# Designing a nanobody against CyaY, one swap at a time

The target is CyaY, an iron-sulfur cluster assembly protein from Gammaproteobacteria, and the binder is a nanobody. Everything here, structures and outcomes alike, was computed from predicted interfaces; none of it has been measured in a laboratory.

Target sequence: MEAQEFHAKADELFLAIEQWLETESDDIDFESQEGLLTIILPNTQRLIFSRQTSLGEIWLASPQGAYHFQYQNGAWRTRQDQLLLETLVAIVEAQANIRLDLTHFGK

Starting binder sequence: QVQLQESGGGLVQAGGSLRLSCAASGNNGSAIFDGWYRQAPGKEREFVAGIMDDGKAYADSVKGRFTISRDNAKNTVYLQMNSLKPEDTAVYYCAAIFKFDPGEYWGQGTQVTVSS

Predicted structure:
């Protein structure tokens, strides 16, 4: 994937996540800047999305682990076929006991 | 412009220990995430350990044997590897994420070889 296309898809993803989190909970904060999206949970833990352009990857760093997503088959997924959005839902529920409804994502 | 340099690799017998270091120079502040990754011959690069201000994470294969730590005064991240096994043989890379310095920051790698 060329760098310009990667950034366009990453921009789309980050904006959609921000909009989704704002509608799903008042207790989640975030900081957005070029190349990074930081999600701040009520327990003050941070989840960091970072763009790795030369690899064509979006990284998610969390206190539970690090995840490395590539855009394949219309979605961001790890090499083990873990979907980015499902991973985020699981982490947020486990760490903050907040349910995120995937049927609301992108709407 | 940040540069990362690994050191501390080498040849060690199974059951032995090594300590890897990743020194950062020229950065615009402390990293918000530091990670260690490894790549064995014929395999894909895999996550080993990561550290943030609020936690540490480890791959299941190294939990209880490896410890990640950071010395902010020296801008250096360490990986203490104990009870080494032949399957730990790989090139080890460090990586970092910085809040206000966009870019991809990787070291060049250091070889770790564990003989049986």
């Amino acid at each position: 994937m060329e760098a310009q296309e990667f950034h366009a898809k990453a921009d789309e993803l980050f904006l959609a996540i921000e909009q989704w989190l704002e509608t799903e909970s008042d207790d989640i904060d975030f900081e957005s800047q070029e190349g990074l999206l930081t999600i701040i949970l009520p327990n003050t833990q941070r989840l960091i999305f970072s763009r790795q352009t030369s690899l064509g990857e979006i990284w998610l760093a969390s206190p539970q682990g690090a995840y490395h997503f590539q855009y394949q088959n219309g979605a961001w997924r790890t090499r083990q076929d873990q979907l980015l959005l499902e991973t985020l839902v699981a982490i947020v529920e486990a760490q903050a006991n907040i349910r995120l409804d995937l049927t609301h994502f992108g709407k | 412009q940040v540069q990362l340099q690994e050191s501390g690799g080498g040849l060690v017998q199974a059951g032995g220990s090594l300590r890897l270091s990743c020194a950062a120079s020229g950065n615009n502040g402390s990293a918000i995430f530091d990670g260690w990754y490894r790549q064995a011959p014929g395999k894909e690069r895999e996550f080993v350990a990561g550290i943030m201000d609020d936690g540490k994470a480890y791959a299941d294969s190294v939990k209880g044997r490896f410890t990640i730590s950071r010395d902010n005064a020296k801008n250096t991240v360490y990986l203490q590897m104990n009870s080494l096994k032949p399957e730990d043989t790989a090139v080890y890379y460090c990586a970092a994420i910085f809040k206000f310095d966009p870019g991809e920051y990787w070291g060049q790698g250091t070889q770790v070889t564990v003989s049986s």

In the starting model, the nanobody sits mainly on CyaY's strands, with its third loop (CDR3) reaching a short helical stretch. On the binder's first loop (CDR1), Ile32 packs against the target's Ile48 and Phe33 against its Ala61. In the second (CDR2), Met52 covers Arg46, Ile48, Ala61 and Ser62. In CDR3, Lys99 forms a salt bridge with the target's Glu31, while Glu104 hydrogen-bonds to Thr53 and Ser54. The framework helps too: Tyr37 and Phe47 meet His68, Glu44 pairs with Arg79, and Trp106 rests on Leu55 and Trp59.

Each trial below changed the template, meaning the best design so far. A variant became the new template only if it was predicted to bind better; otherwise its swaps were dropped.

## Trial 1: D54G and F100Y

The D54G, F100Y variant is predicted to bind much more strongly, so both swaps entered the template. In CDR2, Asp54's side chain had hydrogen-bonded to the backbone of the target's Arg46 and packed on Pro63; Gly54 only grazes Pro63. In CDR3, Tyr100 stays at the edge of Gln33, as Phe100 did. Elsewhere, the backbone of the binder's Arg45 gained a hydrogen bond to Arg79, while Met52 lost its packing on Arg46. These modest changes don't account for so large a predicted gain, and the two swaps weren't separated.

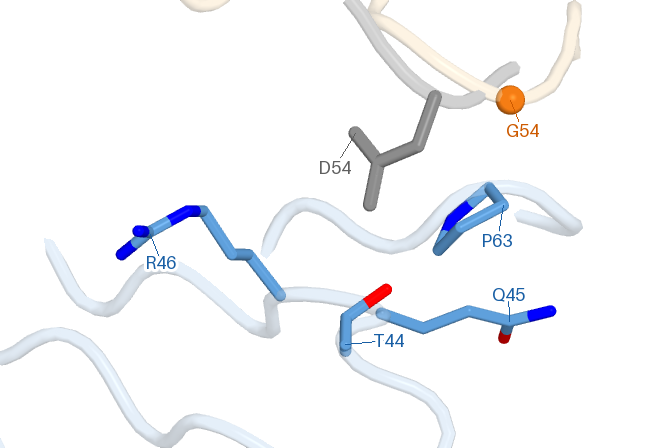
Swap D54G, with the binder's old side chain in gray, the new residue in orange and the target's Thr44, Gln45, Arg46 and Pro63 in blue. Only one of the repeated predictions is pictured each time, with dashes for its possible hydrogen bonds; the text counts only contacts that most of the models share.

## Trial 2: I32F, K99M and E104S

If I32F, K99M and E104S are introduced into the binder together, binding to the target is predicted to weaken greatly. In the template, Ile32 packed on the target's Ile48, Lys99 paired with Glu31, and Glu104 bonded to Thr53 and Ser54 while lying against Gln52. The variant's own pose was too uncertain to read. One plausible reason is lost charge: methionine can't form a salt bridge with Glu31, and serine is shorter than glutamate and neutral.

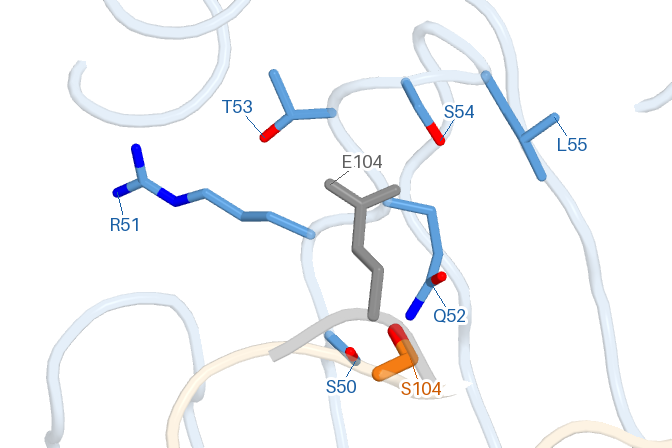
Swap E104S, laid onto the earlier pose, near the target's Ser50, Arg51, Gln52, Thr53, Ser54 and Leu55.

## Trial 3: F98Y and K99F

Grafting F98Y and K99F onto the template is predicted to loosen its grip on the target. Residue 98 of CDR3 makes only glancing contact with the target's Leu36, as either phenylalanine or tyrosine. At 99, the backbone hydrogen bond to Gln33 survived and the new ring packed on that same residue, but the salt bridge to Glu31 went. Arg45's bond to Arg79 also disappeared. Losing the charge pair may have cost more than the ring returned, even though Lys99 had also sat close to the like-charged Arg46.

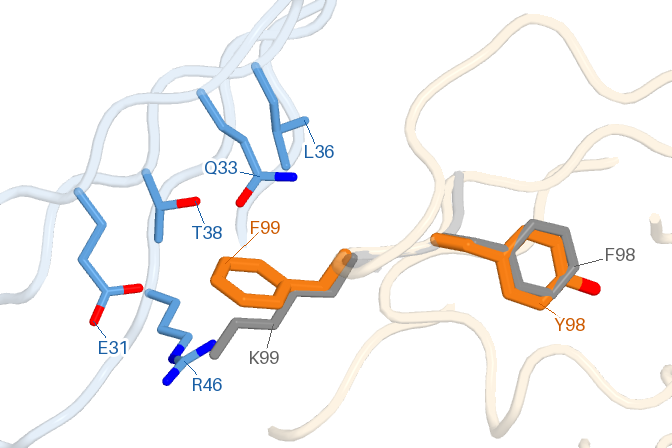
Swaps F98Y and K99F beside the target's Glu31, Gln33, Leu36, Thr38 and Arg46.

## Trial 4: F33I, A57G and K99P

F33I, A57G and K99P, when placed in the template, are predicted to shift binding to the target very unfavorably. Phe33 had been lying against the target's Trp59, Ala61 and Ala66, Ala57 against Gly65, and Lys99 had held Glu31. No trustworthy pose emerged for the variant. All three swaps trim something away: an aromatic ring, a methyl group and a positive charge. Any of these losses could matter, and the trial can't say which did.

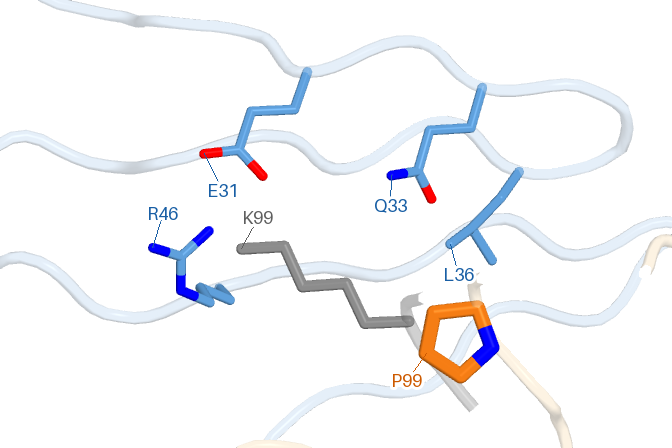
Swap K99P, laid onto the earlier pose, with the target's Glu31, Gln33, Leu36 and Arg46.

## Trial 5: G55P, A95G and P102E

Were the binder to take on G55P, A95G and P102E, the predicted result would be a large loss of binding. Gly55 in CDR2 lightly touched the target's Pro63, Ala95 in CDR3 packed on Trp59, and Pro102 brushed Gln33 and Glu34. The new contacts couldn't be modelled with confidence. A likely problem is Glu102, which would put a negative charge near the target's own Glu34, though the other swaps may share the blame.

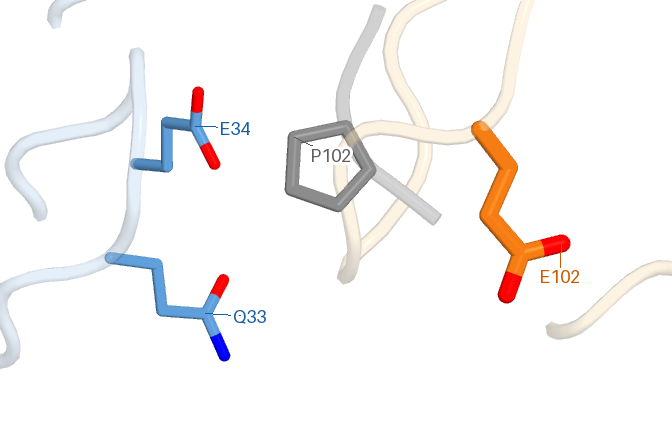
Swap P102E, laid onto the earlier pose, near the target's Gln33 and Glu34.

## Trial 6: G54R and A57V

The G54R, A57V variant is predicted to bind less strongly than the template. Arg54 did find partners, hydrogen-bonding to the backbone of the target's Asn43 and to Thr44, and Val57 still packed on Gly65 as Ala57 had. But Phe33 lost its packing on Trp59 and Ala66, and Arg45 lost its bond to Arg79. The bulkier CDR2 side chains may have disturbed the fit elsewhere, so that new polar contacts came at the expense of an aromatic one.

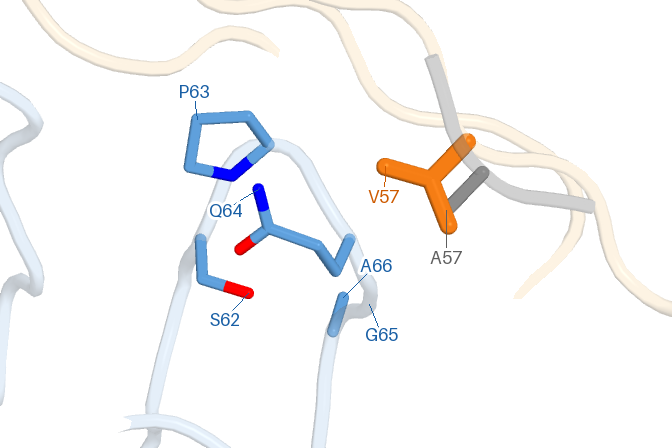
Swap A57V beside the target's Ser62, Pro63, Gln64, Gly65 and Ala66.

## Trial 7: G54L and K99L

If G54L and K99L are introduced into the binder, binding to the target is predicted to weaken greatly. Leu54 found no lasting contact on CyaY. Leu99 merely skimmed the target's Gln33 and Leu36, giving up both the salt bridge to Glu31 and the backbone bond to Gln33. Pro102 gained some packing on Glu34. The likeliest cost is at 99, where a greasy side chain can't answer Glu31's charge, but the swaps were tried only as a pair.

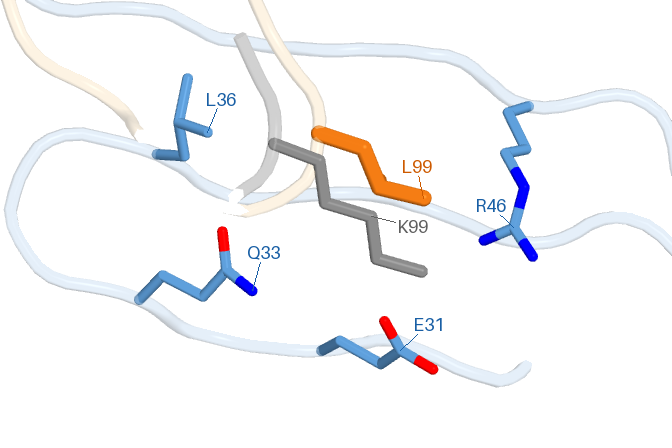
Swap K99L with the target's Glu31, Gln33, Leu36 and Arg46.

## Trial 8: I32T, F33Y and I97D

Grafting I32T, F33Y and I97D onto the template is predicted to loosen its grip on the target severely. Ile32 had packed on the target's Ile48, Phe33 on Trp59, Ala61 and Ala66, and Ile97 on Ser50. The variant's pose was unreliable. All three swaps add polarity to a largely nonpolar patch, and Asp97 adds a full charge, which probably suits that surface poorly.

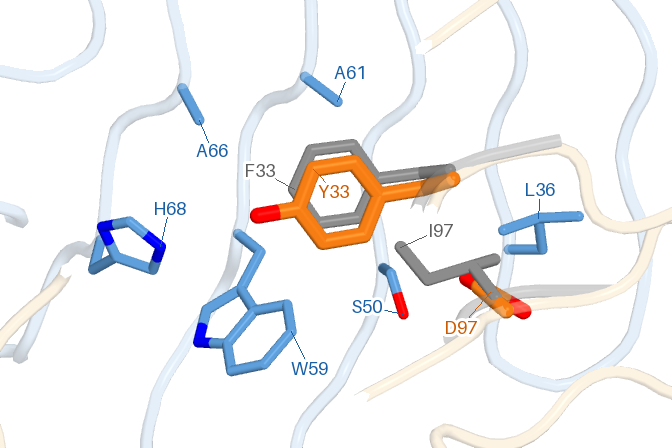
Swaps F33Y and I97D, laid onto the earlier pose, around the target's Leu36, Ser50, Trp59, Ala61, Ala66 and His68.

## Trial 9: G54M, G55K and K99R

G54M, G55K and K99R, when placed in the template, are predicted to shift binding to the target unfavorably. Met54 made no stable contact, while Lys55 packed on the target's Pro63. Arg99 kept the positive charge yet lost the salt bridge to Glu31, and remained near the like-charged Arg46. Asp53 and Pro102 gained packing, on Pro63 and on Glu34 and Gly35 respectively, but Ala57 let go of Gly65 and Glu104 of some packing on Ser54. Charge alone, it seems, doesn't replace lysine at 99.

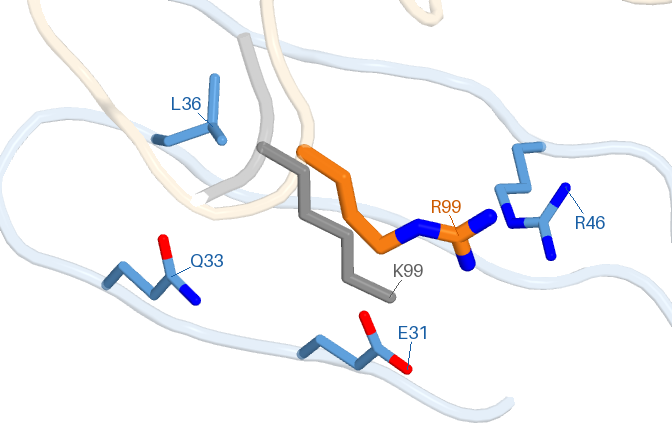
Swap K99R beside the target's Glu31, Gln33, Leu36 and Arg46.

## Trial 10: G54V, I97T and G103N

Were the binder to take on G54V, I97T and G103N, the predicted result would be a large loss of binding. Gly54 and Gly103 had made only slight contact, with the target's Pro63 and Gln52, while Ile97 packed on Ser50. The variant's arrangement couldn't be trusted. Each glycine gained a side chain, and Thr97 is more polar than isoleucine; crowding or lost greasy surface might contribute, but neither was isolated.

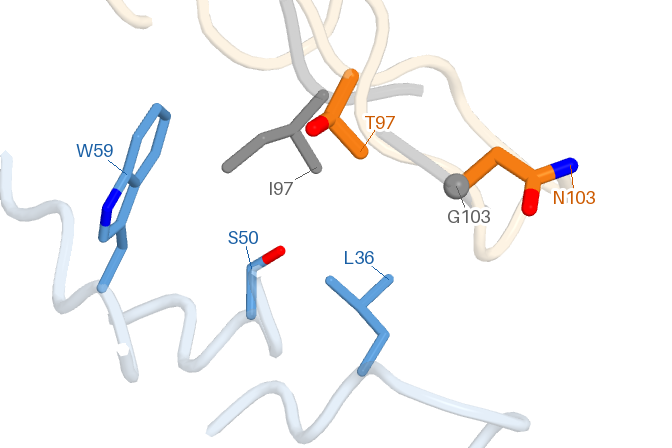
Swaps I97T and G103N, laid onto the earlier pose, near the target's Leu36, Ser50 and Trp59.

## Trial 11: K56D and G103R

The K56D, G103R variant is predicted to bind far more weakly than the template. Lys56 in CDR2 had only skirted the target's Pro63, and Gly103 in CDR3 only Gln52. With such slight contacts beforehand and no dependable pose afterward, the contacts don't explain the size of the drop. The swaps do reverse one charge and add another.

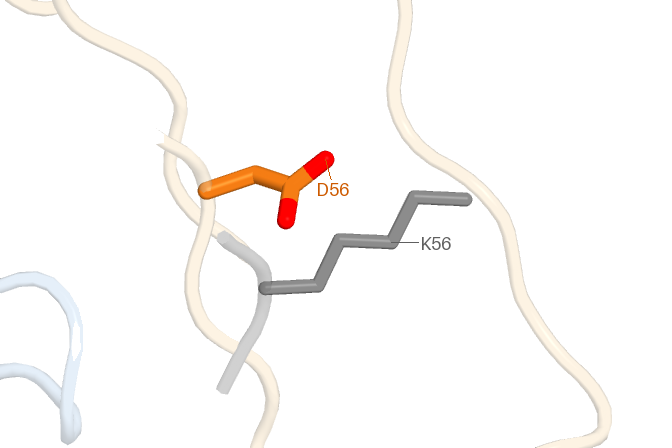
Swap K56D on the binder, with no target residue close enough to be shown.

## Trial 12: N28I, A57S and D101R

If N28I, A57S and D101R are introduced into the binder, binding to the target is predicted to improve, and all three swaps joined the template. Neither Ile28 nor Arg101 made a steady contact with CyaY, just like the residues they replaced. Ser57 lightly touched the target's Gln64, Gly65 and Ala66, where Ala57 had packed on Gly65. The clearer gains lay nearby: Asp53 formed a salt bridge with Arg46, Met52 packed on Arg46 again, and Pro102 settled on Glu34. The new pairing of opposite charges may help, but which swap brought it about is unknown.

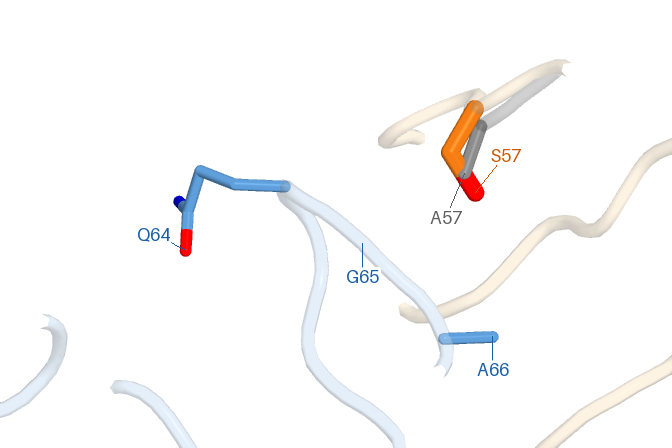
Swap A57S with the target's Gln64, Gly65 and Ala66.

## Trial 13: I32A, K99Y and E104W

Grafting I32A, K99Y and E104W onto the template is predicted to loosen its grip on the target severely. The swaps shrink the side chain facing the target's Ile48, remove the positive charge paired with Glu31, and replace the glutamate bonded to Thr53 and Ser54 with a large ring system. No firm pose was obtained. Losing two charged anchors in CDR3 is a reasonable suspicion.

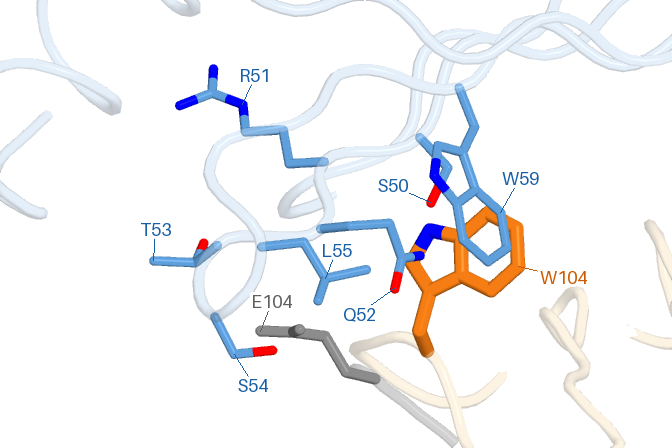
Swap E104W, laid onto the earlier pose, near the target's Ser50, Arg51, Gln52, Thr53, Ser54, Leu55 and Trp59.

## Trial 14: I32L and D53Y

I32L and D53Y, when placed in the template, are predicted to shift binding to the target unfavorably. Leu32 still packed on the target's Ile48. Tyr53 packed on Arg46 but could not keep Asp53's salt bridge with it, the probable cost here. Lys99 regained its backbone bond to Gln33 and moved clear of Arg46, while Ile97 lost its hold on Ile48.

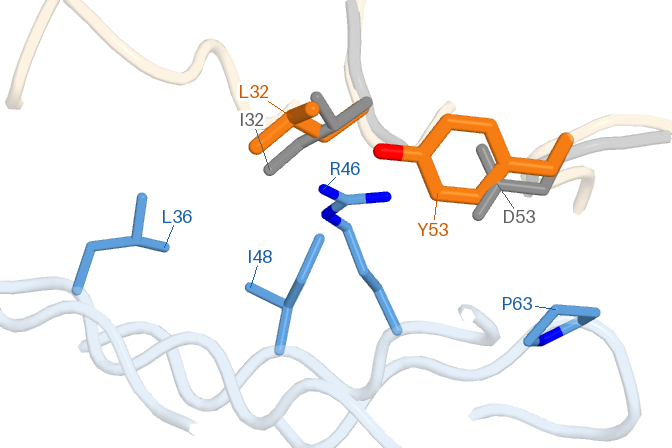
Swaps I32L and D53Y around the target's Leu36, Arg46, Ile48 and Pro63.

## Trial 15: M52S, K99L and P102N

Were the binder to take on M52S, K99L and P102N, the predicted result would be a large loss of binding. Met52 had spread over the target's Arg46, Ile48, Ala61, Ser62 and Pro63, a broad surface that a small, polar serine is unlikely to cover. Lys99's salt bridge and Pro102's packing on Glu34 were also at stake. The variant's pose was too doubtful to show what remained.

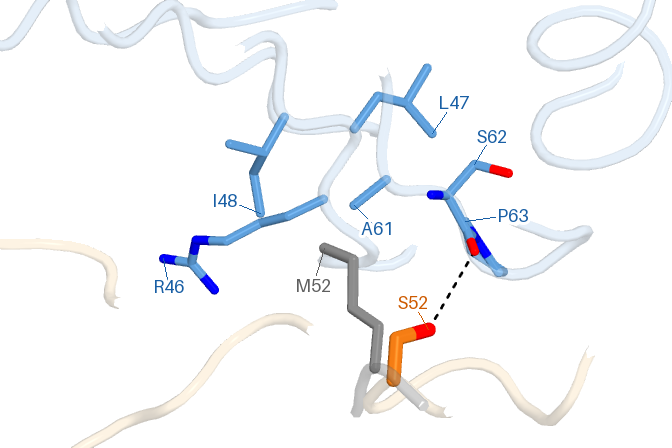
Swap M52S beside the target's Arg46, Leu47, Ile48, Ala61, Ser62 and Pro63.

## Trial 16: M52L, D53V and K99F

The M52L, D53V, K99F variant is predicted to bind far more weakly than the template. Leucine keeps position 52 nonpolar, but the other swaps remove Asp53's charge, which paired with the target's Arg46, and Lys99's, which paired with Glu31. Losing both salt bridges is a plausible cause, though the model offered no solid pose to confirm it.

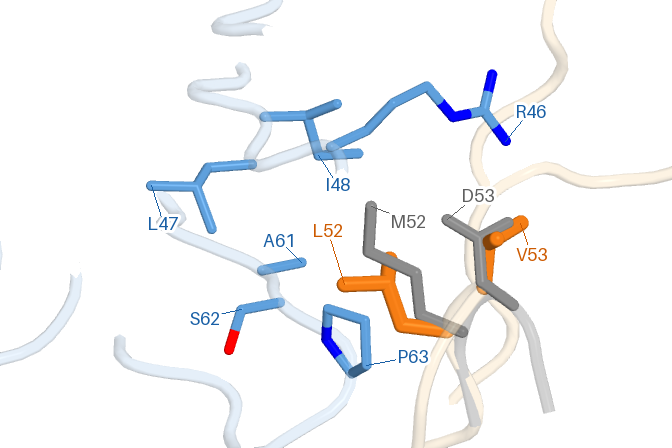
Swaps M52L and D53V, laid onto the earlier pose, near the target's Arg46, Leu47, Ile48, Ala61, Ser62 and Pro63.

## Trial 17: K99Y and E104W

If K99Y and E104W are introduced into the binder, binding to the target is predicted to weaken greatly. This is trial 13 with Ile32 left in place, so the small alanine at 32 wasn't needed for a large predicted loss. Again the pose was unclear. Two aromatic residues replace two charged ones, and neither can form the salt bridge to the target's Glu31 or stand in for Glu104's charge beside Thr53 and Ser54.

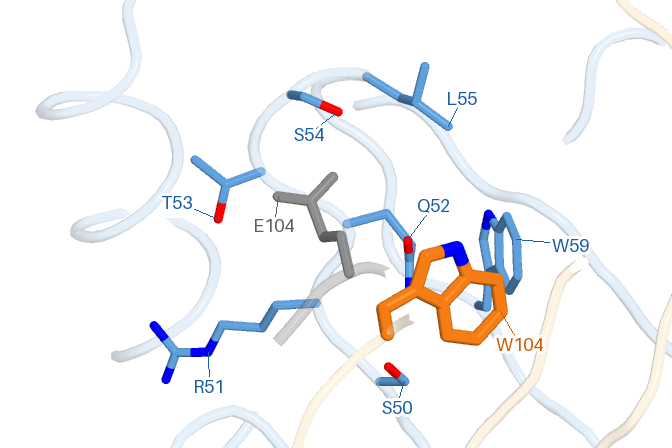
Swap E104W without I32A, laid onto the earlier pose, with the target's Ser50, Arg51, Gln52, Thr53, Ser54, Leu55 and Trp59.

## Trial 18: I97T and K99Q

Grafting I97T and K99Q onto the template is predicted to loosen its grip on the target severely. Thr97 packed on the target's Leu36 instead of Ile48 and Ser50. Gln99 made a backbone hydrogen bond to Gln33 but no salt bridge to Glu31, and Glu44 lost its packing on Arg79. Glutamine is polar but uncharged, which probably isn't enough opposite Glu31.

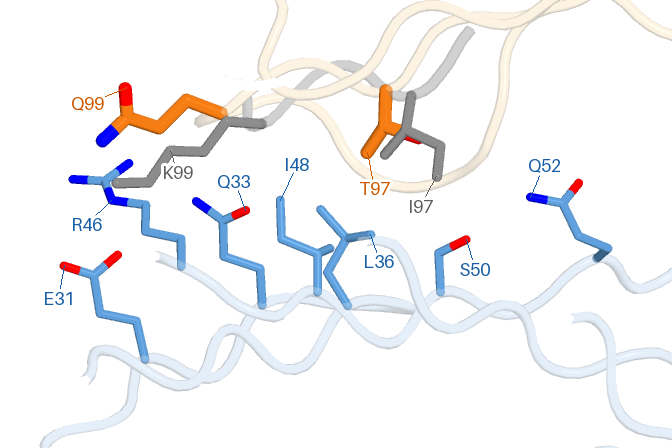
Swaps I97T and K99Q around the target's Glu31, Gln33, Leu36, Arg46, Ile48, Ser50 and Gln52.

## The final design

The best design is the template from trial 12, carrying N28I, D54G, A57S, F100Y and D101R. It is predicted to bind far better than the starting nanobody.

Final binder sequence: QVQLQESGGGLVQAGGSLRLSCAASGNIGSAIFDGWYRQAPGKEREFVAGIMDGGKSYADSVKGRFTISRDNAKNTVYLQMNSLKPEDTAVYYCAAIFKYRPGEYWGQGTQVTVSS

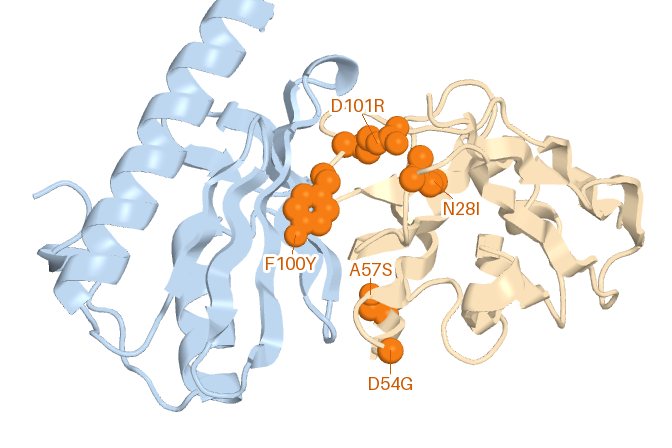
The whole final complex, with CyaY in pale blue, the nanobody in pale orange and the side chains that differ from the start as orange spheres.

## What this target wants from a binder

The predictions favor matching CyaY's charges. Lysine at 99, facing Glu31, is the most tested choice: every replacement, including arginine, came with a predicted loss, though always alongside other swaps. Aspartate at 53 suits Arg46, and glutamate at 104 suits the Thr53 and Ser54 stretch; neither serine nor tryptophan held up there. Glu44 opposite Arg79 was never varied.

Between these charges, the nonpolar surface around Ile48, Trp59, Ala61 and Ala66 favors Ile32, Phe33, Met52 and Ile97. Threonine or aspartate at 97 appeared only in losing combinations. Leucine at 32 kept its contact, so the loss in that trial may lie with its partner swap.

Around the edge of CDR2, small residues look best. Glycine at 54 belonged to a winning pair, while arginine, leucine, methionine and valine there all came with losses. Serine at 57 arrived with a gain; glycine and valine did not. It also seems wise to avoid filling Gly103 or placing a negative charge at 102, near Glu34. Most swaps were tested in groups, so these are leads to test singly, not settled rules.